# Changes to an antibody Fv against a DUF1033 family protein

The target was a DUF1033 family protein from Carnobacteriaceae: MYQIFFTEGEYEPWWFFEDWQSLIIKKIDYPDLNDAKIAYREFTQELANQYPYQKEKEPYLAAYWCEEEMVYCESCEDDIQLFHGVMLLKDEKVLE

Starting Fv, numbered sequentially along each chain: VH: EVQLVESGGGLVQPGGSLRLSCAASGFTFSYYWMNWVRQAPGKGLEWVGEIKNKKKGGTTHYAESVKGRFTISRDDSKNSLYLQMNSLKTEDTAVYYCARSRSPYGGSRSGNYGFDPWGQGTTVTVSS VL: DIVMTQTPLSLSVTPGQPASISCKSSQSLLELKAPPYFNWVLQKPGQSPQRLIYEISDRDSGVPDRFSGSGSGTDFTLKISRVEAEDVGVYYCMQSFGGATFGQGTKLEIK

Computed backbone of the complex, before any changes:
């Protein structure tokens, strides 16, 4: 089963910290990979139009942000950038 | 162009004091945390301390080896970082670098977690 | 404090041959949410330090693709696929989470 996950958190989504699933704000299931790829590109394009800053990691890992959105980082003792993440995963794992 | 230039190094006797400066240009200095790092002759890099941006009250944090003797300050109106060194010891002999670290404002790149750029360094010699 | 331990402390490499430098942290950076703060720094002879690799594996601007960083948890590696004369210098791993600590440095020389 392929999934597109949308995340919000204090770091880009591709770090997969132990609690990363708690950062998921939306999940969409796709039985077909090609349908998931098309949807991923459409979602990332929408976010690219909405946010001035972005970074991608292969395969199908993306982060979007703007300077105005911040979140408090206890371990940093400071406000840091809030990231909107989009990931295309298979069974909650990065595609090969 | 982003630049950091240290100054104020020199020869000083043990127990003496010295003040280093770091002049910044080419970026919005007030957004960034700043650091001092030193390198003793023939040795590796040792972090000295940090100062957060003014939005966070300019909070400082120091390595144990200098705590209580060194004070980091900044003047955002002059784009300048300072290191006041008191009660100097011979083991404080080093090249002192300033380095820019994080900004809360990520910009076009998410890589604000490391030290970039570094200055050219200024030499402090503590000797009798 | 997080202690960073590099091996080897010295490398002598024939030009065109690969090189590998290991860095171990005393605490898991993953458990601390600190992997973004892991860096490699190069100090060429007579120069100040310069950032080489940030966020474990991302090359800084102008860094050739023969440099690659990898790792997780406590174990991190810098690899140079083909060493060139311009690569000489001292390589430091570092973490900048809540302060900074550096490895001891690895001196790379051409044989």
């Amino acid at each position: 089963m392929y999934q597109i996950f949308f995340t919000e958190g204090e770091y880009e989504p591709w770090w997969f910290f132990e609690d990363w699933q708690s950062l998921i704000i939306k999940k969409i299931d796709y039985p077909d990979l090609n349908d998931a790829k098309i949807a991923y590109r459409e979602f990332t394009q929408e976010l690219a139009n909405q946010y001035p800053y972005q970074k991608e990691k292969e395969p199908y890992l993306a982060a979007y942000w703007c300077e105005e959105e911040m979140v408090y980082c206890e371990s940093c003792e400071d406000d840091i950038q809030l990231f909107h993440g989009v990931m295309l995963l298979k069974d909650e794992k990065v595609l090969e | 162009e982003v630049q950091l230039v240290e100054s104020g190094g020199g020869l000083v006797q043990p127990g003496g004091s010295l003040r280093l400066s770091c002049a910044a240009s080419g970026f919005t200095f007030s957004y960034y945390w700043m650091n001092w790092v030193r390198q003793a002759p023939g040795k590796g890099l040792e972090w000295v301390g940090e100062i957060k941006n003014k939005k966070k009250g300019g909070t400082t944090h120091y390595a144990e080896s200098v705590k209580g003797r060194f004070t980091i300050s900044r003047d955002d109106s002059k784009n300048s970082l300072y290191l006041q060194m008191n009660s100097l010891k011979t083991e404080d002999t080093a090249v002192y670098y300033c380095a820019r670290s994080r900004s809360p404002y990520g910009g076009s790149r998410s890589g604000n977690y490391g030290f970039d750029p570094w200055g050219q360094g200024t030499t402090v010699t503590v000797s009798s | 404090d997080i202690v960073m331990t590099q091996t080897p402390l010295s490398l002598s490499v024939t030009p065109g041959q690969p090189a590998s430098i290991s860095c171990k942290s005393s605490q898991s950076l993953l458990e601390l949410k600190a992997p973004p703060y892991f860096n490699w720094v190069l100090q060429k002879p007579g120069q100040s330090p310069q950032r080489l690799i940030y966020e474990i594996s991302d090359r800084d601007s102008g860094v050739p693709d023969r440099f690659s960083g990898s790792g997780s948890g406590t174990d991190f590696t810098l690899k140079i696929s083909r060493v060139e004369a311009e690569d000489v210098g001292v390589y430091y791993c570092m973490q900048s989470f809540g302060g900074a600590t550096f490895g001891q440095g690895t001196k790379l020389e051409i044989k």

Every structure and binding outcome described here was computed, not measured.

## 1. Light position 33

The change was K to M at light position 33, where lysine packed against target F17 and formed a salt bridge with target D19. Compared with the parent, here the starting design, the variant ranked lower for predicted binding. It gave no reliable pose, possibly because neutral methionine could not replace the charge pair.

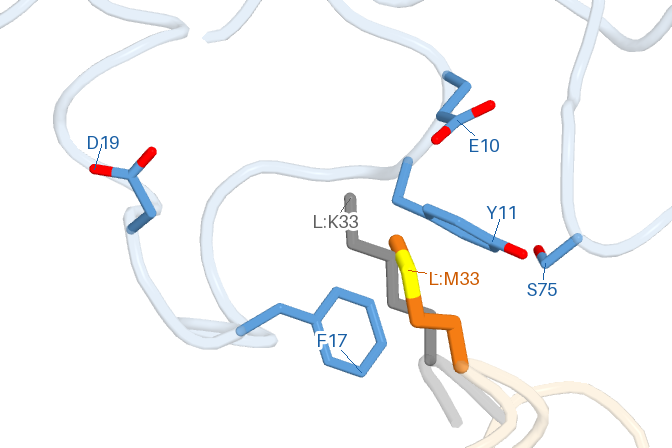
K to M at light position 33 (old side chain gray, new orange), with target E10, Y11, F17, D19 and S75 in blue. Here and below, any dashes link polar atoms that lie close in one sampled model; only those that persist from model to model count as bonds in the text.

## 2. Heavy position 104

P to L at heavy position 104 replaced a proline that grazed target M70, D79 and Q81. The change was predicted to be inconsequential and was not kept. Leucine only brushed target M70, D78 and D79, so its extra bulk apparently added little packing.

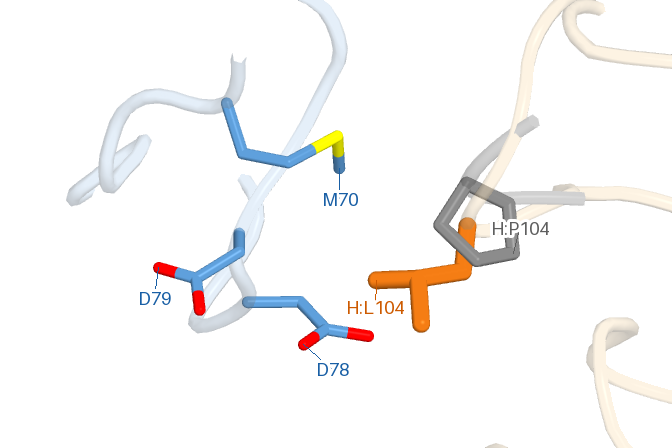
P to L at heavy position 104, with target M70, D78 and D79.

## 3. Heavy position 110, light positions 33 and 35

This variant combined S to N at heavy position 110, K to L at light position 33 and P to L at light position 35. On the target, the serine touched W65, the lysine F17 and D19, and the proline W15 and F17. The predicted outcome was a loss of affinity. No dependable pose emerged; losing the salt bridge was a plausible cause, but was not isolated.

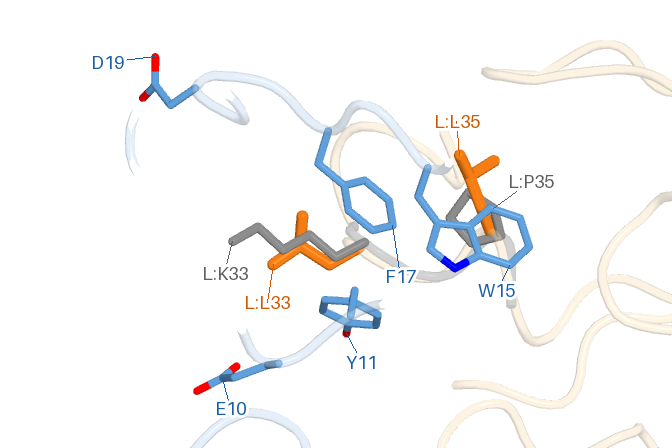
K to L at light position 33 and P to L at light position 35, with target Y11, W15, F17 and D19.

## 4. Light position 33

K to L at light position 33 was then made alone, replacing the partner of target F17 and D19. Once it was made, the modelled interaction was severely undermined. The pose was again uncertain. Both methionine and leucine had fallen short, suggesting that hydrophobic bulk could not stand in for lysine's positive charge.

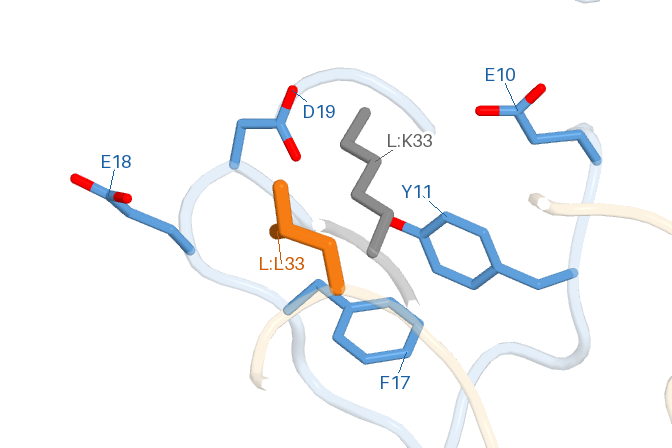
K to L at light position 33, with target Y11, F17, E18 and D19.

## 5. Heavy position 107

G to W at heavy position 107 replaced a glycine whose backbone hydrogen-bonded to target W65. Against the parent, the variant ranked lower for predicted binding. Tryptophan lay against target Y53, but the hydrogen bond disappeared, as did packing between light Y37 and target Y11. The loop may have needed glycine's small size or flexibility.

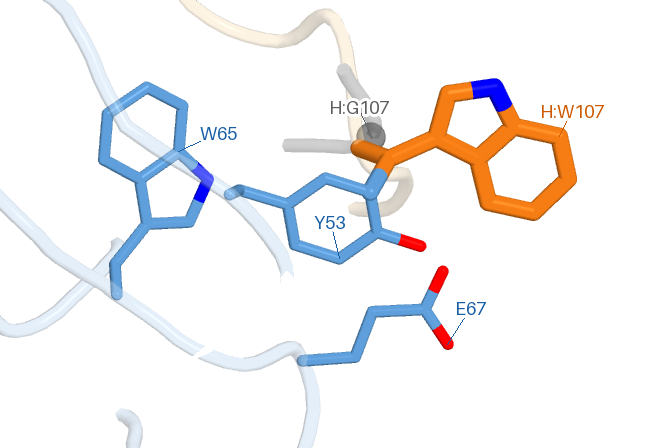
G to W at heavy position 107, with target Y53, W65 and E67.

## 6. Heavy positions 33 and 56, light position 35

The changes were W to R at heavy position 33, K to Y at heavy position 56 and P to L at light position 35. Both heavy residues had rested against target D78, the tryptophan also hydrogen-bonding to it, while the proline contacted target W15 and F17. The computed verdict was beneficial, and the variant became the parent.

Heavy R33 formed a salt bridge with target D78 and a hydrogen bond to the backbone of target C76. Heavy Y56 packed against target Y72, D78 and D79, hydrogen-bonding to the last. Light L35 kept the proline's partners, while light Y37 lost target Y11. A closer fit to the acidic patch probably helped, though no single change could be credited.

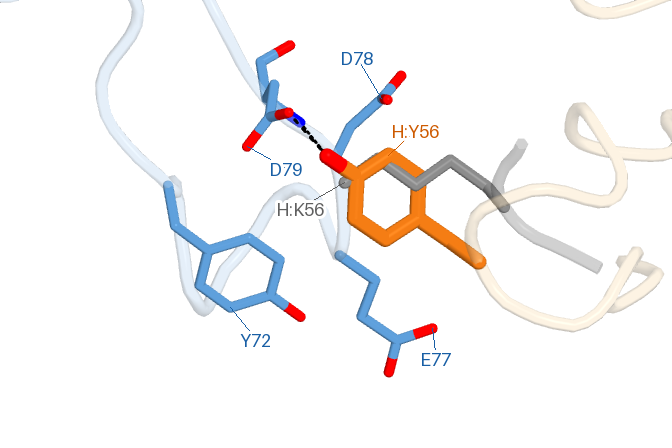
K to Y at heavy position 56, with target Y72, E77, D78 and D79.

## 7. Heavy position 56, light positions 33 and 36

Y to Q at heavy position 56 accompanied K to L at light position 33 and P to F at light position 36. On the target, the tyrosine engaged Y72, D78 and D79, the lysine F17 and D19, and the proline W15. A large loss of affinity was predicted. The Fv could not be placed reliably, and the lysine change, already costly alone, may have sufficed.

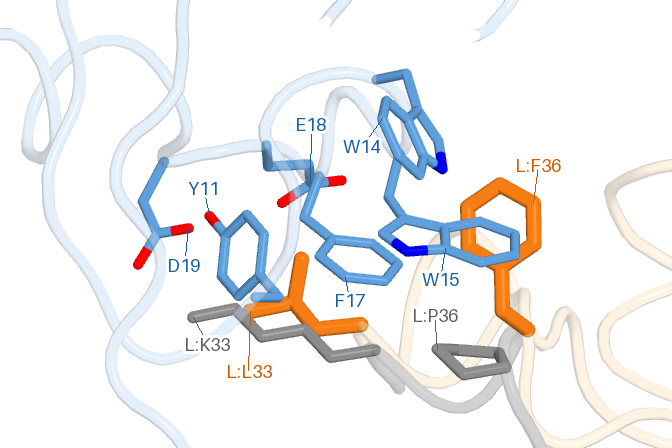
K to L at light position 33 and P to F at light position 36, overlaid on the parent's pose, with target Y11, W15, F17 and D19.

## 8. Heavy position 52

K to D at heavy position 52 reversed the charge of a residue paired with target E77. The modelled interaction was greatly weakened. Aspartate found no stable partner and the pose shifted: heavy R33 lost target C76 and D78, and heavy K55 lost target D79. New packing by heavy Y105 and light I56 did not compensate. The acidic patch probably repelled the aspartate.

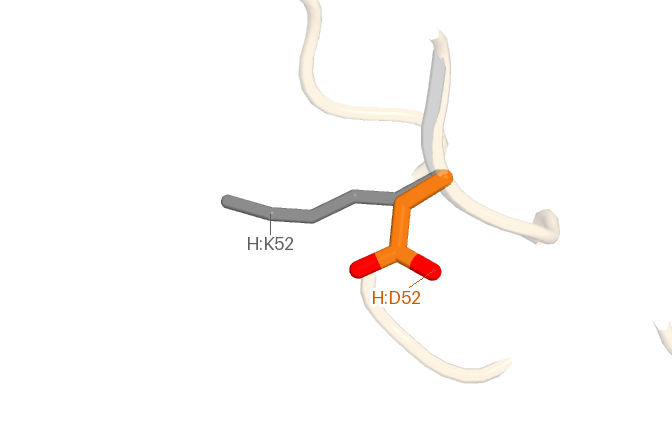
K to D at heavy position 52, with the parent overlaid on the variant's pose.

## 9. Heavy position 108

S to G at heavy position 108 removed a side chain that only skimmed target Y53. The variant ranked about equally with the parent for predicted binding and was not kept. Glycine made marginal contact with target Y53 and W65, suggesting that the hydroxyl had contributed little.

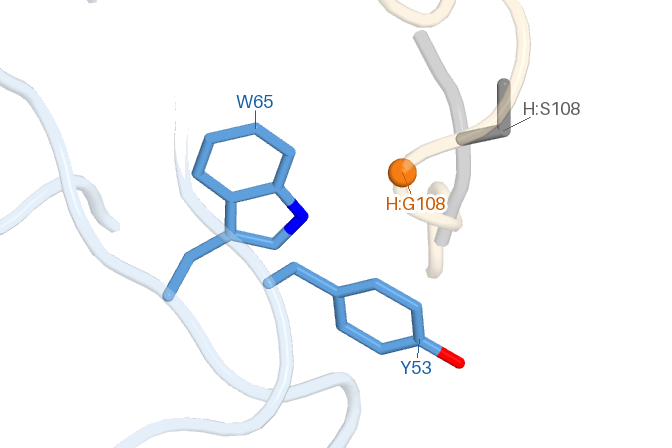
S to G at heavy position 108, with target Y53 and W65.

## 10. Light position 36

P to V at light position 36 replaced a proline resting against target W15. The computed verdict was strongly detrimental. The contacts did not explain this: valine still packed there, and heavy K52 gained a hydrogen bond to the backbone of target C76. Proline's ring may have held the loop in shape.

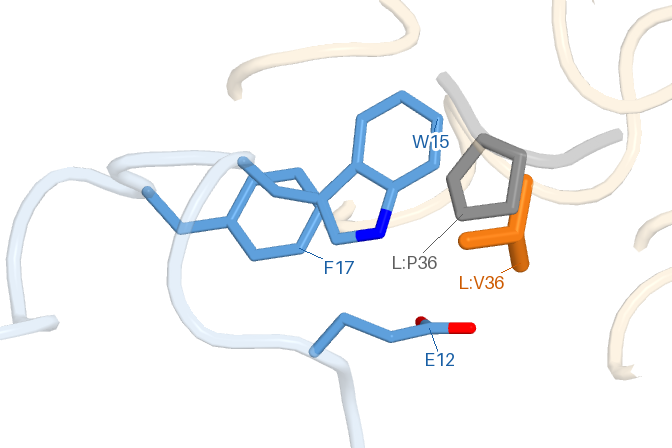
P to V at light position 36, with target E12, W15 and F17.

## 11. Heavy positions 52 and 109, light position 30

This variant carried K to V at heavy position 52, R to Y at heavy position 109 and L to D at light position 30. On the target, the lysine paired with E77, the arginine grazed W65 and the leucine packed against F17. The prediction was a large loss of affinity. No trustworthy pose remained, perhaps because a salt bridge and a hydrophobic contact were removed together.

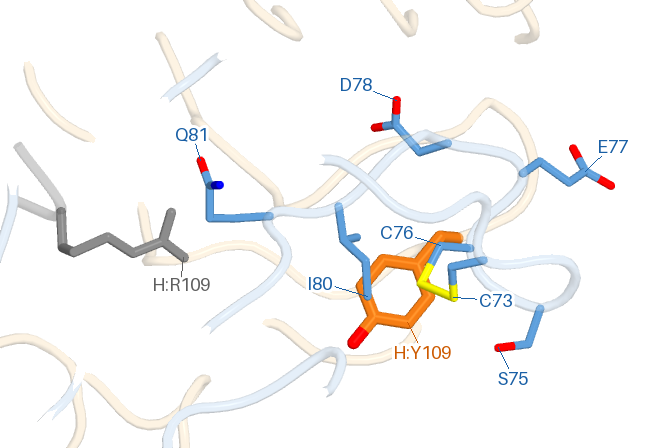
R to Y at heavy position 109, overlaid on the parent's pose, with target C76, E77, D78 and Q81.

## 12. Heavy positions 33 and 56, light position 36

The changes were R to T at heavy position 33, Y to Q at heavy position 56 and P to F at light position 36. On the target, the arginine held C76 and D78, the tyrosine Y72, D78 and D79, and the proline W15. Together, the changes severely undermined the modelled interaction.

Light F36 packed against target Y11, W15 and F17, but neither new heavy residue kept a stable contact. Heavy K52 also lost target E77, and heavy P104 lost target D79. Extra aromatic packing apparently could not offset release of the acidic patch, loss of the proline, or both.

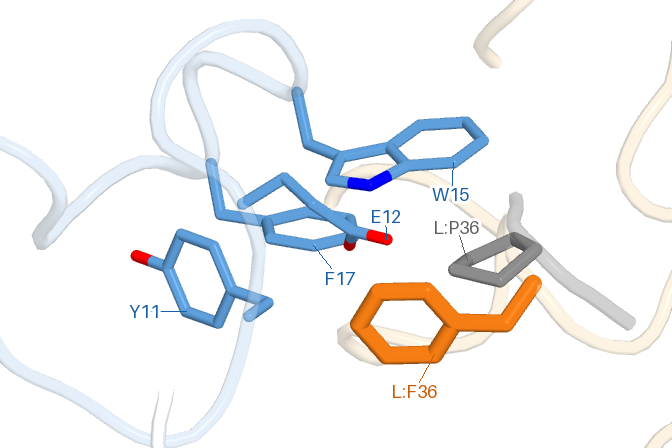
P to F at light position 36, with target Y11, E12, W15 and F17.

## 13. Heavy position 33, light positions 31 and 56

R to G at heavy position 33 was combined with E to Y at light position 31 and I to Y at light position 56. The arginine engaged target C76 and D78, the glutamate had no consistent partner, and the isoleucine brushed target W15. The variant ranked far below the parent for predicted binding. Without a reliable pose, losing the arginine was only a candidate explanation.

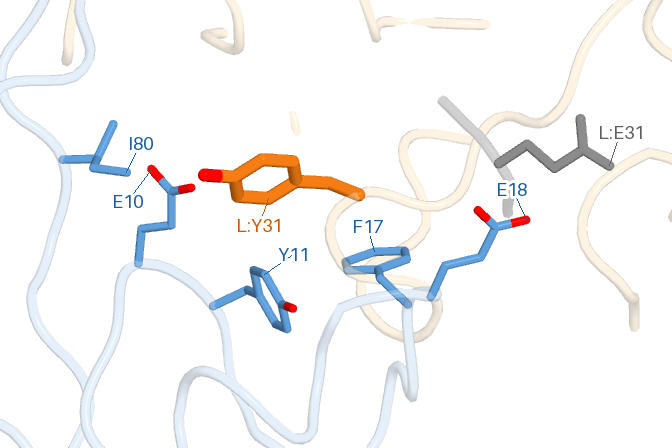
E to Y at light position 31, overlaid on the parent's pose, with target E10, Y11, F17 and E18.

## 14. Heavy position 107, light positions 36 and 57

This variant had G to P at heavy position 107, P to D at light position 36 and S to R at light position 57. On the target, the glycine backbone hydrogen-bonded to W65, the proline contacted W15 and the serine grazed K57. The combination was predicted to be strongly detrimental.

Heavy P107 touched target Y53 but lacked the hydrogen bond. Light D36 still met target W15 but sat near target E12, and light R57 approached target K57. Both like-charge pairings probably added to the cost of altering the loop backbones.

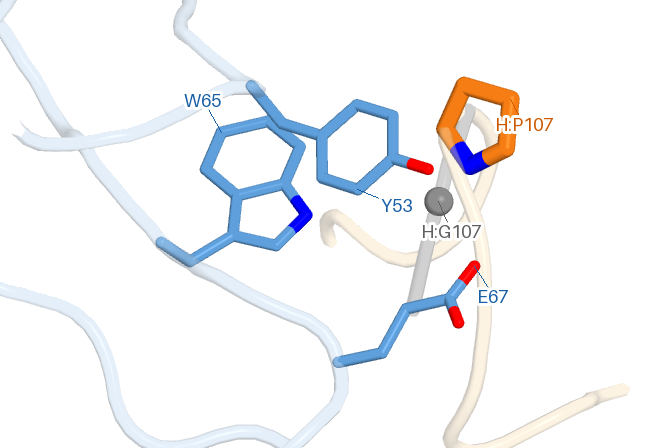
G to P at heavy position 107, with target Y53, W65 and E67.

## 15. Heavy position 52

K to S at heavy position 52 replaced the salt-bridge partner of target E77. The predicted outcome was a loss of affinity. Serine made no lasting contact, heavy R33 lost its hydrogen bond to target C76, and heavy P104 left target D79. The penalty was smaller than with aspartate, consistent with removing an attraction without adding repulsion.

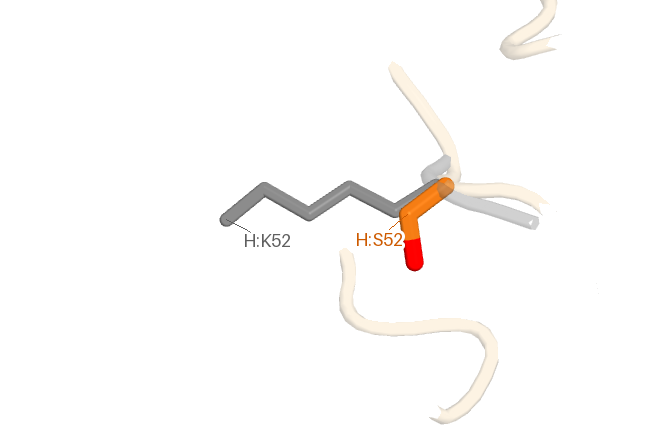
K to S at heavy position 52, with the parent overlaid on the variant's pose.

## 16. Heavy position 53

N to R at heavy position 53 replaced an asparagine that scarcely reached target D78. With this change, the modelled interaction was greatly strengthened, and the variant became the parent.

Arginine packed against target D78 and formed salt bridges with it and target D79. Heavy K52 gained a hydrogen bond to the backbone of target C76, while heavy Y56 and T59 engaged target E77, although heavy R33 lost its salt bridge. The long, positive side chain probably reached both carboxylates and settled the surrounding loop against the patch.

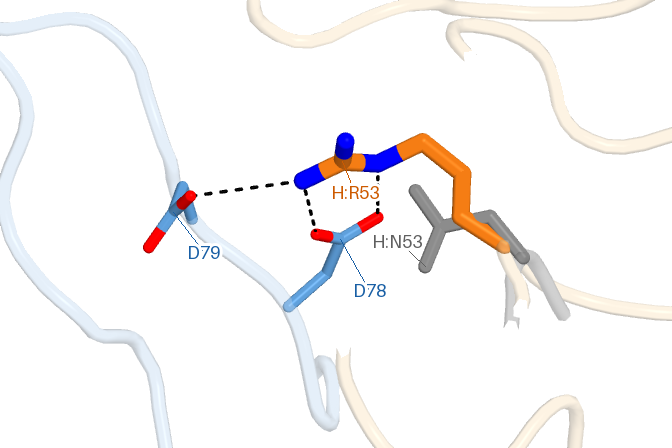
N to R at heavy position 53, with target D78 and D79.

## 17. Heavy position 105

Y to F at heavy position 105 removed the hydroxyl from a ring lying against target M70. The variant ranked about level with the parent for predicted binding and was not kept. Phenylalanine preserved that contact, although heavy P104 lost its own with target M70. The hydroxyl appeared dispensable.

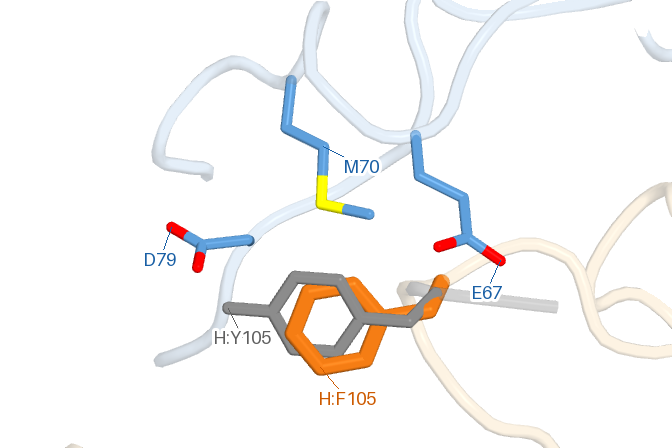
Y to F at heavy position 105, with target E67, M70 and D79.

## 18. Heavy positions 108, 110 and 113

The heavy chain received S to G at position 108, S to P at position 110 and Y to R at position 113. Neither serine had a stable target contact, and the tyrosine only brushed target E12. The computed verdict was beneficial, and all three changes were kept.

Heavy R113 formed a salt bridge with target E12, heavy G108 grazed target Y53 and W65, and heavy P110 had no consistent partner. Light P36 gained packing against target F17. The charge pair was a plausible contributor, but could not be separated from effects on loop shape.

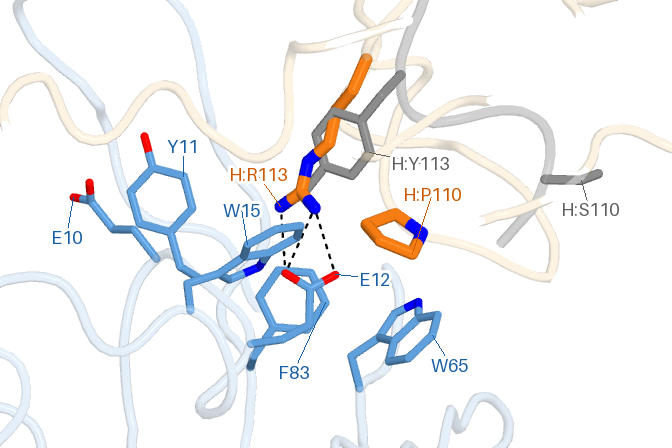
Y to R at heavy position 113 and S to P at heavy position 110, with target Y11, E12, W15 and W65.

## The resulting design

Variant 18 was the best overall and ranked far above the start for predicted binding, with a confidently modelled interface. It carried the changes of variants 6, 16 and 18: heavy R33, R53, Y56, G108, P110 and R113, and light L35.

Final sequence: VH: EVQLVESGGGLVQPGGSLRLSCAASGFTFSYYRMNWVRQAPGKGLEWVGEIKRKKYGGTTHYAESVKGRFTISRDDSKNSLYLQMNSLKTEDTAVYYCARSRSPYGGGRPGNRGFDPWGQGTTVTVSS VL: DIVMTQTPLSLSVTPGQPASISCKSSQSLLELKALPYFNWVLQKPGQSPQRLIYEISDRDSGVPDRFSGSGSGTDFTLKISRVEAEDVGVYYCMQSFGGATFGQGTKLEIK

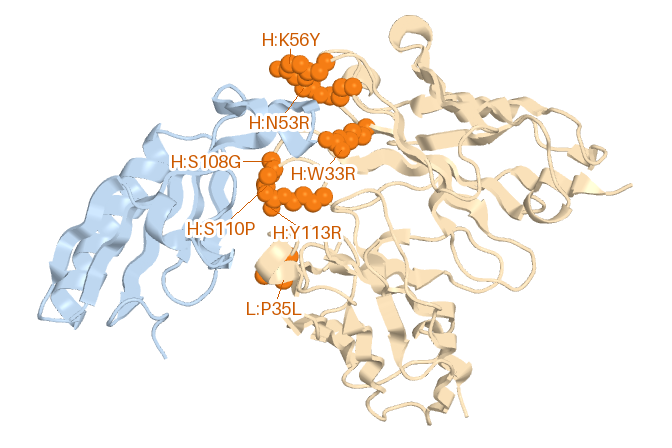
The whole final complex, with the target pale blue, the binder pale orange and side chains that differ from the start as orange spheres.

## What the predictions favored

At the target's acidic E77, D78 and D79, the predictions favored long, positive side chains. The evidence was clearest for heavy K52 and R53, both tested by single changes. Heavy R33 and K55 and the aromatic heavy Y56 completed this part of the interface.

The target's aromatic Y11, W15 and F17 were met by nonpolar light L30, L35 and P36, with proline strongly preferred over valine at position 36. Complementary charges lay nearby: light K33 with target D19, heavy R113 with target E12, light E55 with target K55, and light D58 with target K55 and K57. Glycine was favored at heavy position 107, while either tyrosine or phenylalanine served at heavy position 105.

The predictions disfavored hydrophobic replacements for light K33, removal or reversal of the charge at heavy position 52, and bulk at heavy position 107. New like-charge pairs near target E12 and K57 also looked worth avoiding, although they were tested only in combination.